# Fitting a nanobody to the strands and loops of a DAN domain protein

Burying a greasy side chain is favorable, but stripping water from a charge or a backbone amide costs energy unless a new partner takes its place. The site on this DAN domain-containing protein from Neoptera mixes all three along its strands and loops, and a binder has to accommodate them together. The structures and effects described here are computed predictions, plausible but untested by experiment.

Target sequence: MLLRSLMLLISLSYVLAADSWRKPGCHRIGHTRNISIPDCVEFKITTNACRGFCESWSLPSIMLGFKRHPVTSLGQCCNIMESEDVPVKVLCLDGERNLIFKSAISCACYHCQKE

Starting nanobody (VHH): QVQLQESGGGLVQPGGSLRLSCAASGFTFSDYSMNWVRQAPEKGLEWVSAINISGNKKYYKDSVKGRFTVSRDNAKNTLYLQMNSLKPEDAAQYYCAKIEYDVGGIIIYRGQGTQVTVSS

This is the structural model for those sequences.
Amino acid sequence: MLLRSLMLLISLSYVLAADSWRKPGCHRIGHTRNISIPDCVEFKITTNACRGFCESWSLPSIMLGFKRHPVTSLGQCCNIMESEDVPVKVLCLDGERNLIFKSAISCACYHCQKE
Amino acid sequence: QVQLQESGGGLVQPGGSLRLSCAASGFTFSDYSMNWVRQAPEKGLEWVSAINISGNKKYYKDSVKGRFTVSRDNAKNTLYLQMNSLKPEDAAQYYCAKIEYDVGGIIIYRGQGTQVTVSS
């Protein structure tokens, strides 16, 4: 009885830890890209991105006889809120090039941005 | 863990030739561009040459262009530098390098290096 209870508690702890990365929200995560610029040395760079799930709502519209859409939808996007510069010096056939990459400092669910 | 082992250095006379080798392990060699860098006494690291993943594009510092040839054998996880017409200013510790970047800046993985000495 005591051994089986301990095994169950250990299993529950493992399951809860394994699911923690799936929590709702917008999280900062490392992201590695392979950069290939013509006539320059190829390289990999790791910066921070924002990834996750944000709340959305669909509600029945208030029908006052003039709306065309019976459902109102509201939602948020996982945005980069603050970023920092990551300078890179890369060698090319015409000499050194200075590039600047952006890396996320903070992430949040916020109104979706139009391009 | 990234491991790089340079070999093939030595003492040569001006105008001589050497072939450097670099054995790589601990990472997928064929997924990375590779570099040769060098360091003379009391000087910083100086980039010398690079080669892309497939080996079909090769890059050289102007002062070594035409004299040095970089190559790679992805099946053997090995990087090479053929150095011809060596000059006294080429004398340095030569390193095989895997170079990456992150928010903290440049990350250089290199071995212990191999010494190239050019003297009359």

Numbering runs sequentially along each chain, without an antibody scheme.

In the starting model, the binder's CDR3 lies along the target strand around K44 and T46, with CDR1 nearby at target E42 and K44. CDR2 meets the target loop from D39 to V41, and the binder's framework residue W47 rests on target L91. Each mutant is made from, and compared with, the best design so far.

## 1. Y32F+I53P+D102Y

Y32F+I53P+D102Y underperforms the starting design in silico and is set aside. Originally, Y32 in CDR1 lies against target K44, I53 in CDR2 grazes target E42, and D102 in CDR3 rests on target T46. The mutant removes a hydroxyl, stiffens a loop and trades an acid for a ring. It cannot be placed reliably on the target, so the contacts identify no culprit.

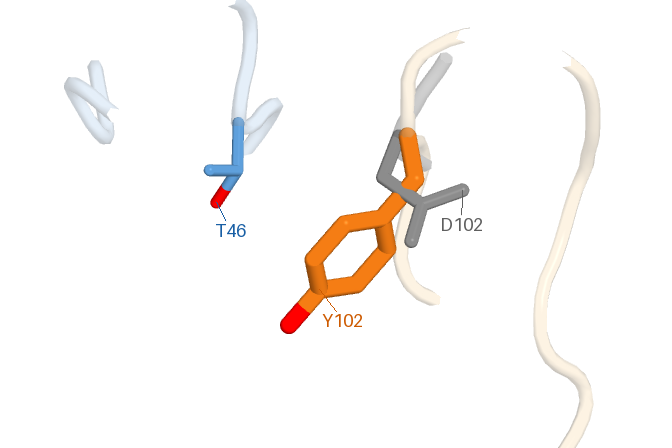
D102Y beside target T46, with the old side chain in gray, the new one in orange and the target in blue. Throughout, dashed lines are the polar contacts of just the one model drawn; only those that persist from model to model count as bonds in the text.

## 2. I106A

I106A is far superior by the score and becomes the best design so far. Neither isoleucine nor alanine keeps a steady contact with the target from this CDR3 position. The gains appear elsewhere: binder W47 now reaches target V90, and binder Y59 reaches target L91. Trimming the side chain may let CDR3 settle differently and bring these rings closer to the hydrophobic surface.

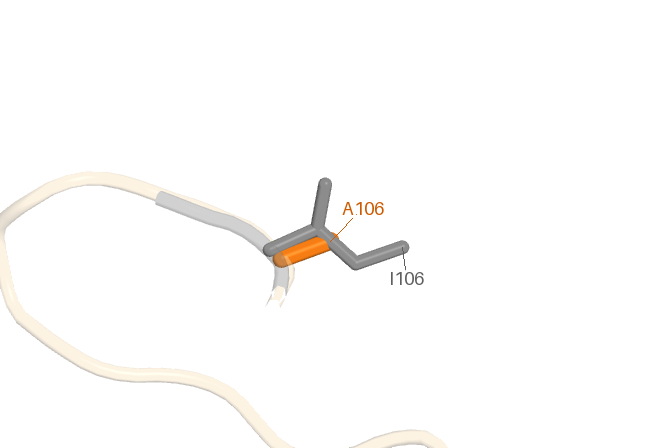
I106A, with no target residue near enough to be drawn.

## 3. I53M+Y59S+V103N

With I53M+Y59S+V103N, the design underperforms heavily in silico, and the I106A mutant stays. Before the change, Y59 in CDR2 spreads across target D39, C40, V41, L91, C92 and L93 and hydrogen-bonds to the C40 backbone. Binder V103 touches target V86, while binder I53 only brushes target E42. No dependable complex emerges afterward. Serine is too small to cover the same patch as tyrosine, a likely cause, although the other replacements may contribute.

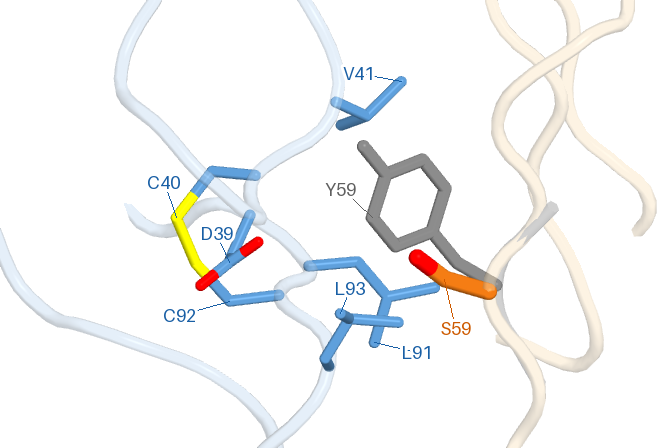
Y59S overlaid on the earlier pose, among target D39, C40, V41, L91, C92 and L93.

## 4. I53P+E100D+D102Y

I53P+E100D+D102Y outperforms the best design so far in silico, and all three replacements are carried forward with I106A. Binder P53 sits against target E42, which isoleucine only grazed. Binder Y102 rests on target T46, where aspartate had only a glancing contact in the I106A design. D100 in CDR3, like the glutamate before it, hardly reaches target K44, and binder W47 gains target K89.

Proline and tyrosine both offer rings that can lie against the carbon atoms of polar side chains, but no replacement can take the credit alone. Mutant 1 also contains I53P and D102Y, so their surroundings appear to matter.

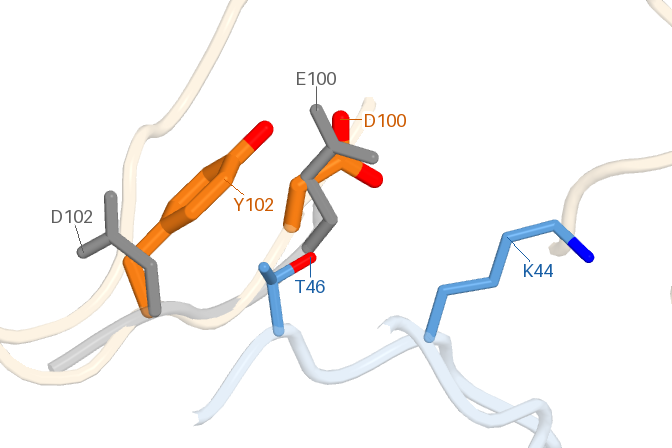
D102Y and E100D beside target K44 and T46.

## 5. Y101V

Y101V is far inferior by the score and is discarded. In CDR3, Y101 nestles against target F43, I45 and V88 and hydrogen-bonds to the backbone of target K89. Its own backbone pairs with that of target K44 and T46, as neighboring strands do in a sheet. With valine, the model finds no convincing arrangement. Valine is hydrophobic and suits strands, so the loss suggests that this position also needs reach, a flat ring or a hydroxyl.

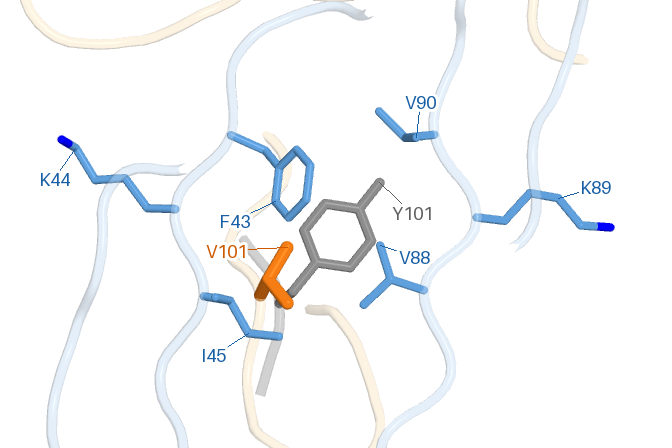
Y101V overlaid on the earlier pose, with target F43, K44, I45, V88, K89 and V90.

## 6. A50V+Y59M+V103W

A50V+Y59M+V103W underperforms by a wide margin in silico and is not kept. In the best design so far, A50 in CDR2 touches target V41, which binder Y59 also covers. Binder V103 by now lies against target T47 and makes a backbone hydrogen bond with target T46. The mutant's position on the target is uncertain. Added bulk at 50 or 103 could crowd these contacts, and flexible methionine may be a poor substitute for a ring.

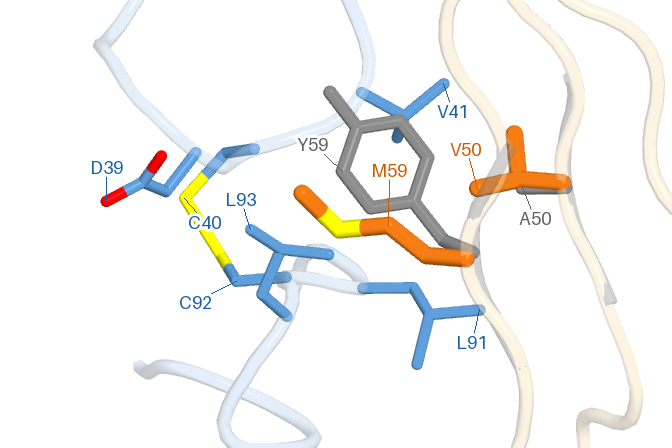
Y59M and A50V on the earlier pose, facing target D39 to V41 and L91 to L93.

## 7. Y59F

Y59F is about level by the score, so tyrosine stays. Phenylalanine covers the same target residues, D39 to V41 and L91 to L93, but loses the hydrogen bond to the target C40 backbone. Because only the hydroxyl is removed, this comparison suggests that the ring's packing matters more than that bond. A hydrogen bond may add little when both partners could bond to water instead.

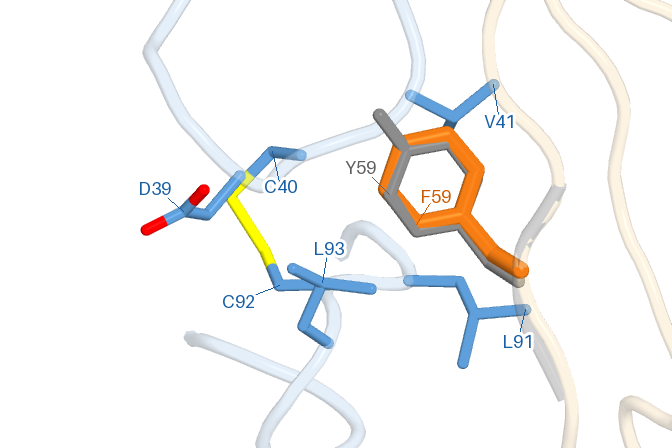
Y59F against target D39, C40, V41, L91, C92 and L93.

## 8. N52K+P53E+A106P

In silico, N52K+P53E+A106P underperforms severely, and it is dropped. Beforehand, N52 in CDR2 skims target V41, binder P53 rests on target E42, and binder A106 has no lasting contact. The mutant yields no trustworthy pose. A glutamate at 53 could repel target E42, lysine may be awkward beside hydrophobic target V41, and proline could bend CDR3. These possibilities cannot be separated.

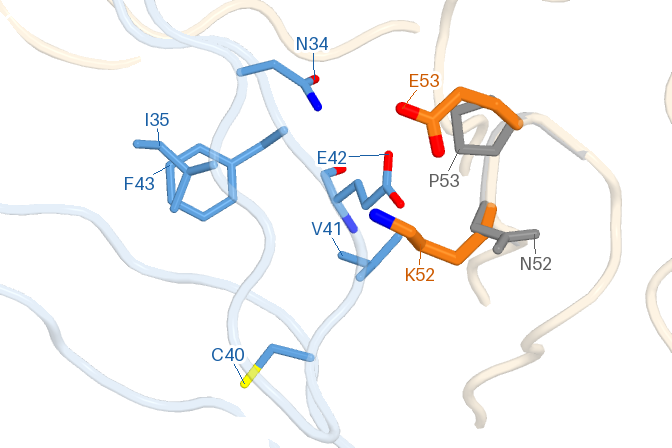
N52K and P53E overlaid on the earlier pose, near target N34, I35 and C40 to F43.

## 9. S33K+Y101D+Y102M

The score puts S33K+Y101D+Y102M far below the best design so far, making it much inferior, and it is rejected. The affected contacts are the hydrogen bond from S33 in CDR1 to the target E42 backbone, the hydrophobic contacts of binder Y101, and binder Y102 on target T46. The model cannot seat the mutant with confidence. Aspartate among target F43, I45 and V88 would probably be costly to bury, and lysine may not fit where serine does.

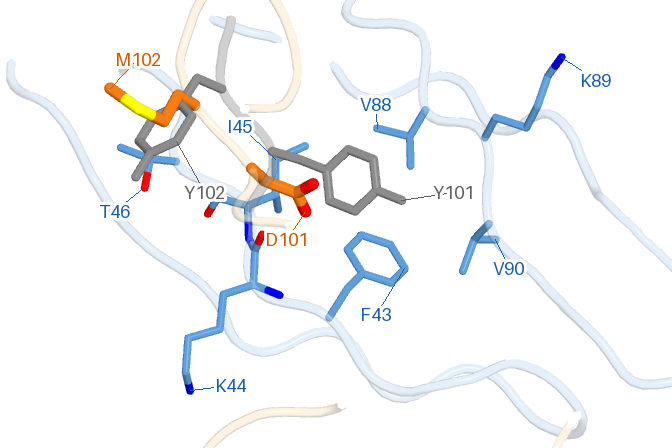
Y101D and Y102M on the earlier pose, with target F43 to T46 and V88 to V90.

## 10. D31S+N52R+P53E

D31S+N52R+P53E greatly underperforms in silico and goes no further. Binder D31 and N52 have only light contacts, with target K44 and V41 respectively, while binder P53 lies against target E42. The new contacts are too uncertain to read. As in mutant 8, a long cation at 52 accompanies an acid at 53, which suggests that this pairing suits the target loop poorly.

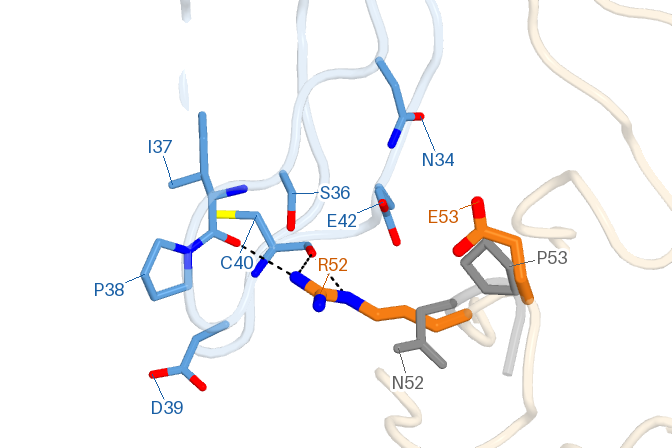
N52R and P53E near target N34, S36 to C40, and E42.

## 11. D31N

D31N performs about the same in silico, and aspartate is retained. Either side chain at this CDR1 position only brushes target K44. Removing the charge would be expected to hurt if the pair formed an important salt bridge, so any attraction here is probably minor.

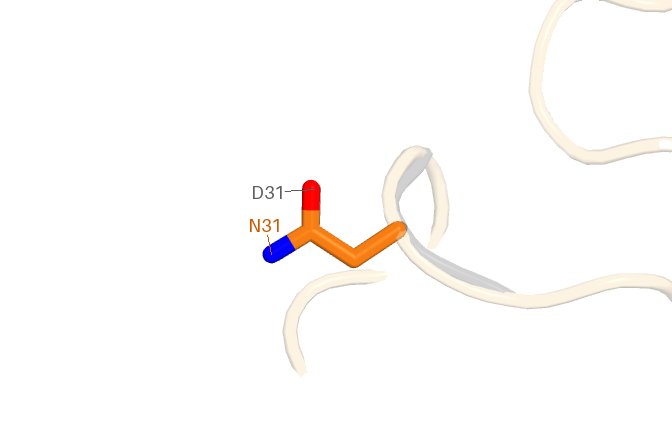
D31N, with no target residue within drawing distance.

## 12. Y102D

Y102D, which restores the starting residue, is comparable by the score, so tyrosine remains. The ring's contact with target T46 gives way to faint contacts with target T46 and V86. That packing seems dispensable, and the gain in mutant 4 more likely comes from I53P, E100D or both.

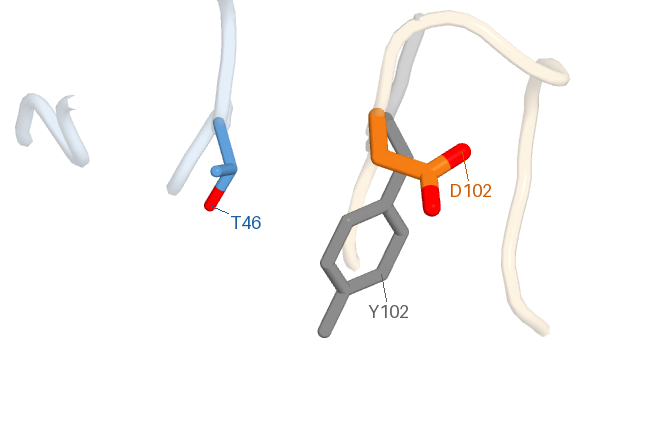
Y102D next to target T46.

## 13. N52P

In silico, N52P roughly ties with the best design so far and is not adopted. Asparagine scarcely meets target V41, whereas proline lies against both target V41 and E42. CDR2 thus accepts consecutive prolines in the model, but added contact does not automatically make a better design.

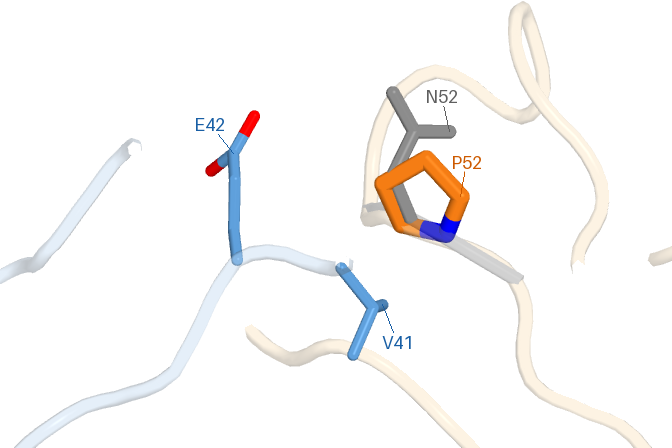
N52P beside target V41 and E42.

## 14. Y32F+S54R+G104R

Y32F+S54R+G104R leaves the score essentially unchanged and is not carried forward. Binder F32 rests on target K44 as tyrosine does, so the hydroxyl appears unnecessary, and Y32F alone is a doubtful explanation for mutant 1. Positions 54 in CDR2 and 104 in CDR3 make no persistent target contact before or after. Their arginines are probably tolerated because they can stay in water.

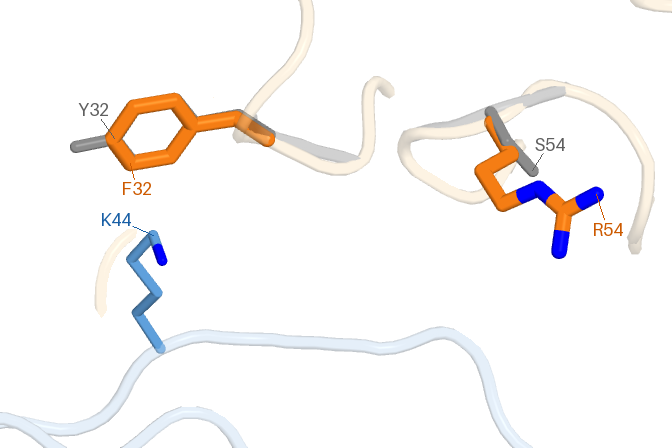
Y32F and S54R, shown with target K44.

## 15. Y101Q

By the score, Y101Q is far inferior, and tyrosine stays. No reliable pose remains to show the former contacts with target F43, I45 and V88 or the bond to the target K89 backbone. Glutamine is fairly long and can form hydrogen bonds, but it lacks a broad nonpolar face. Hydrogen-bonding ability alone therefore seems insufficient.

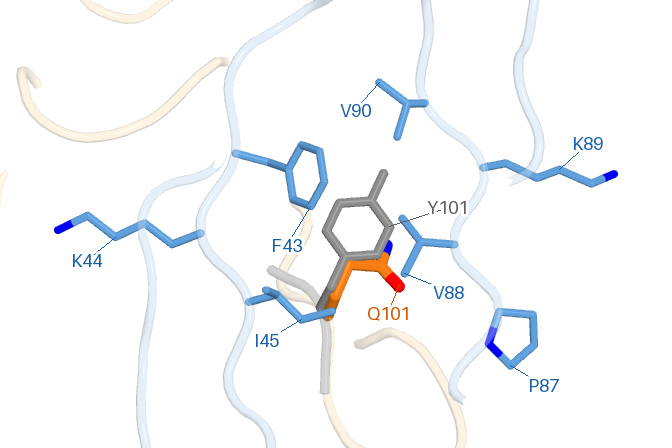
Y101Q among target F43 to I45 and P87 to V90.

## 16. Y32I+Y101W+V103N

Y32I+Y101W+V103N underperforms sharply in silico and is abandoned. It alters the binder's ring on target K44, its ring among target F43, I45 and V88, and its valine on target T47, and the resulting complex is poorly defined. Tryptophan is aromatic, but it may be too wide and has no equivalent of the tyrosine hydroxyl. The accompanying replacements prevent a verdict on tryptophan alone.

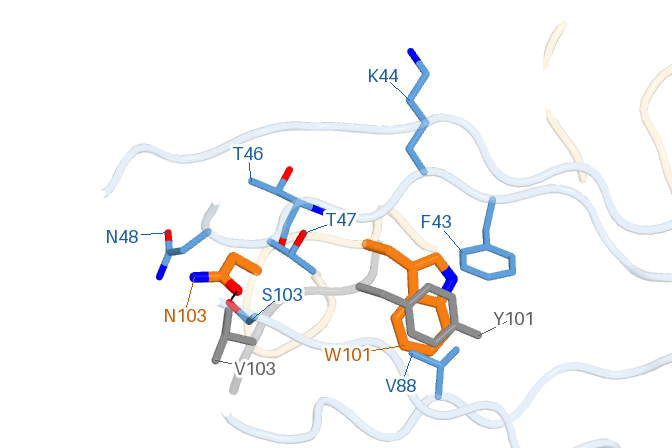
Y101W and V103N with target F43, K44, T46, T47, N48, V88 and S103.

## 17. Y101E

Y101E proves greatly inferior by the score and is not kept. The model no longer settles on a credible complex. In the old pose, glutamate would remove the ring from target F43, I45 and V88 and bring a charge toward that hydrophobic surface. Since valine and glutamine also fare badly, the loss of tyrosine's particular fit is a more general explanation than charge.

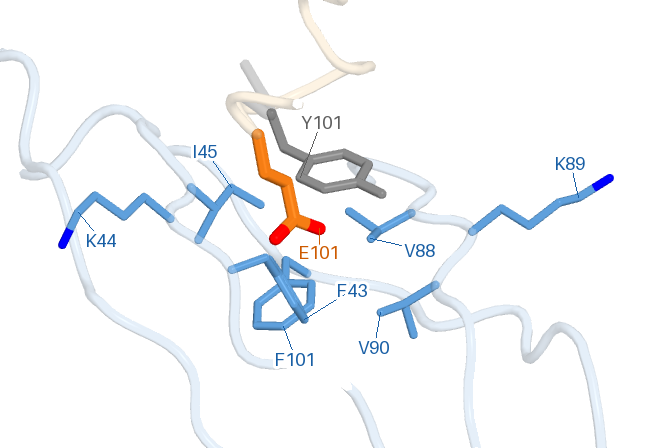
Y101E overlaid on the earlier pose, with target F43 to I45, V88 to V90 and the target's own F101.

## The final design

The best design overall is mutant 4, which carries I53P+E100D+D102Y+I106A relative to the start. It far outperforms the starting nanobody in silico, and its interface is predicted with moderate confidence.

Final sequence: QVQLQESGGGLVQPGGSLRLSCAASGFTFSDYSMNWVRQAPEKGLEWVSAINPSGNKKYYKDSVKGRFTVSRDNAKNTLYLQMNSLKPEDAAQYYCAKIDYYVGGAIIYRGQGTQVTVSS

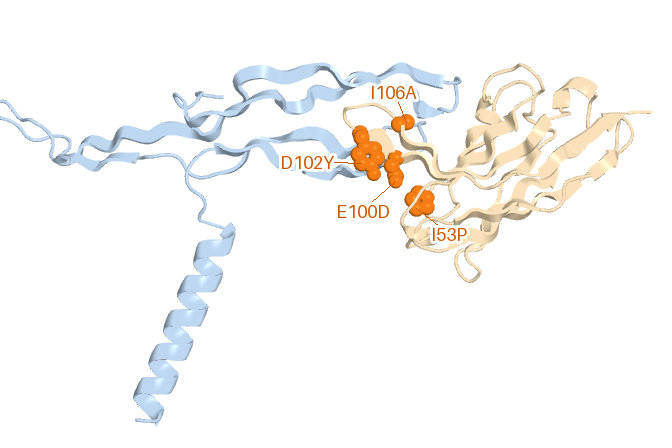
The whole final complex, with the target in pale blue, the binder in pale orange and the side chains that differ from the start as orange spheres.

## What this target wants from a binder

The predictions favor aromatic rings on the target's hydrophobic patches, together with backbone pairing along its strand. The clearest preference is for tyrosine at binder position 101, lying against target F43, I45 and V88 and bonding to the target K89 backbone. The backbones of binder Y101 and V103 pair with the target strand around K44 and T46. At binder position 59, either tyrosine or phenylalanine can span the target loops around V41 and L93. Binder W47, never varied, covers target K89 to L91 and E96.

Around this core, the favored design has small residues at binder positions 33 and 50, a ring at 32 and proline at 53, while framework K65 bonds to the target L93 backbone. Alanine is strongly preferred to isoleucine at binder position 106, despite making no steady contact. Binder positions 31, 54, 102 and 104 allow some variation, and 52 accepts proline.

The predictions argue most firmly against a small aliphatic, amide or acidic side chain at 101. With less certainty, because these replacements come in groups, they also disfavor losing the ring at 59, adding bulk at 33, 50 or 103, putting asparagine at 103, and pairing a long cation at 52 with an acid at 53 beside target E42.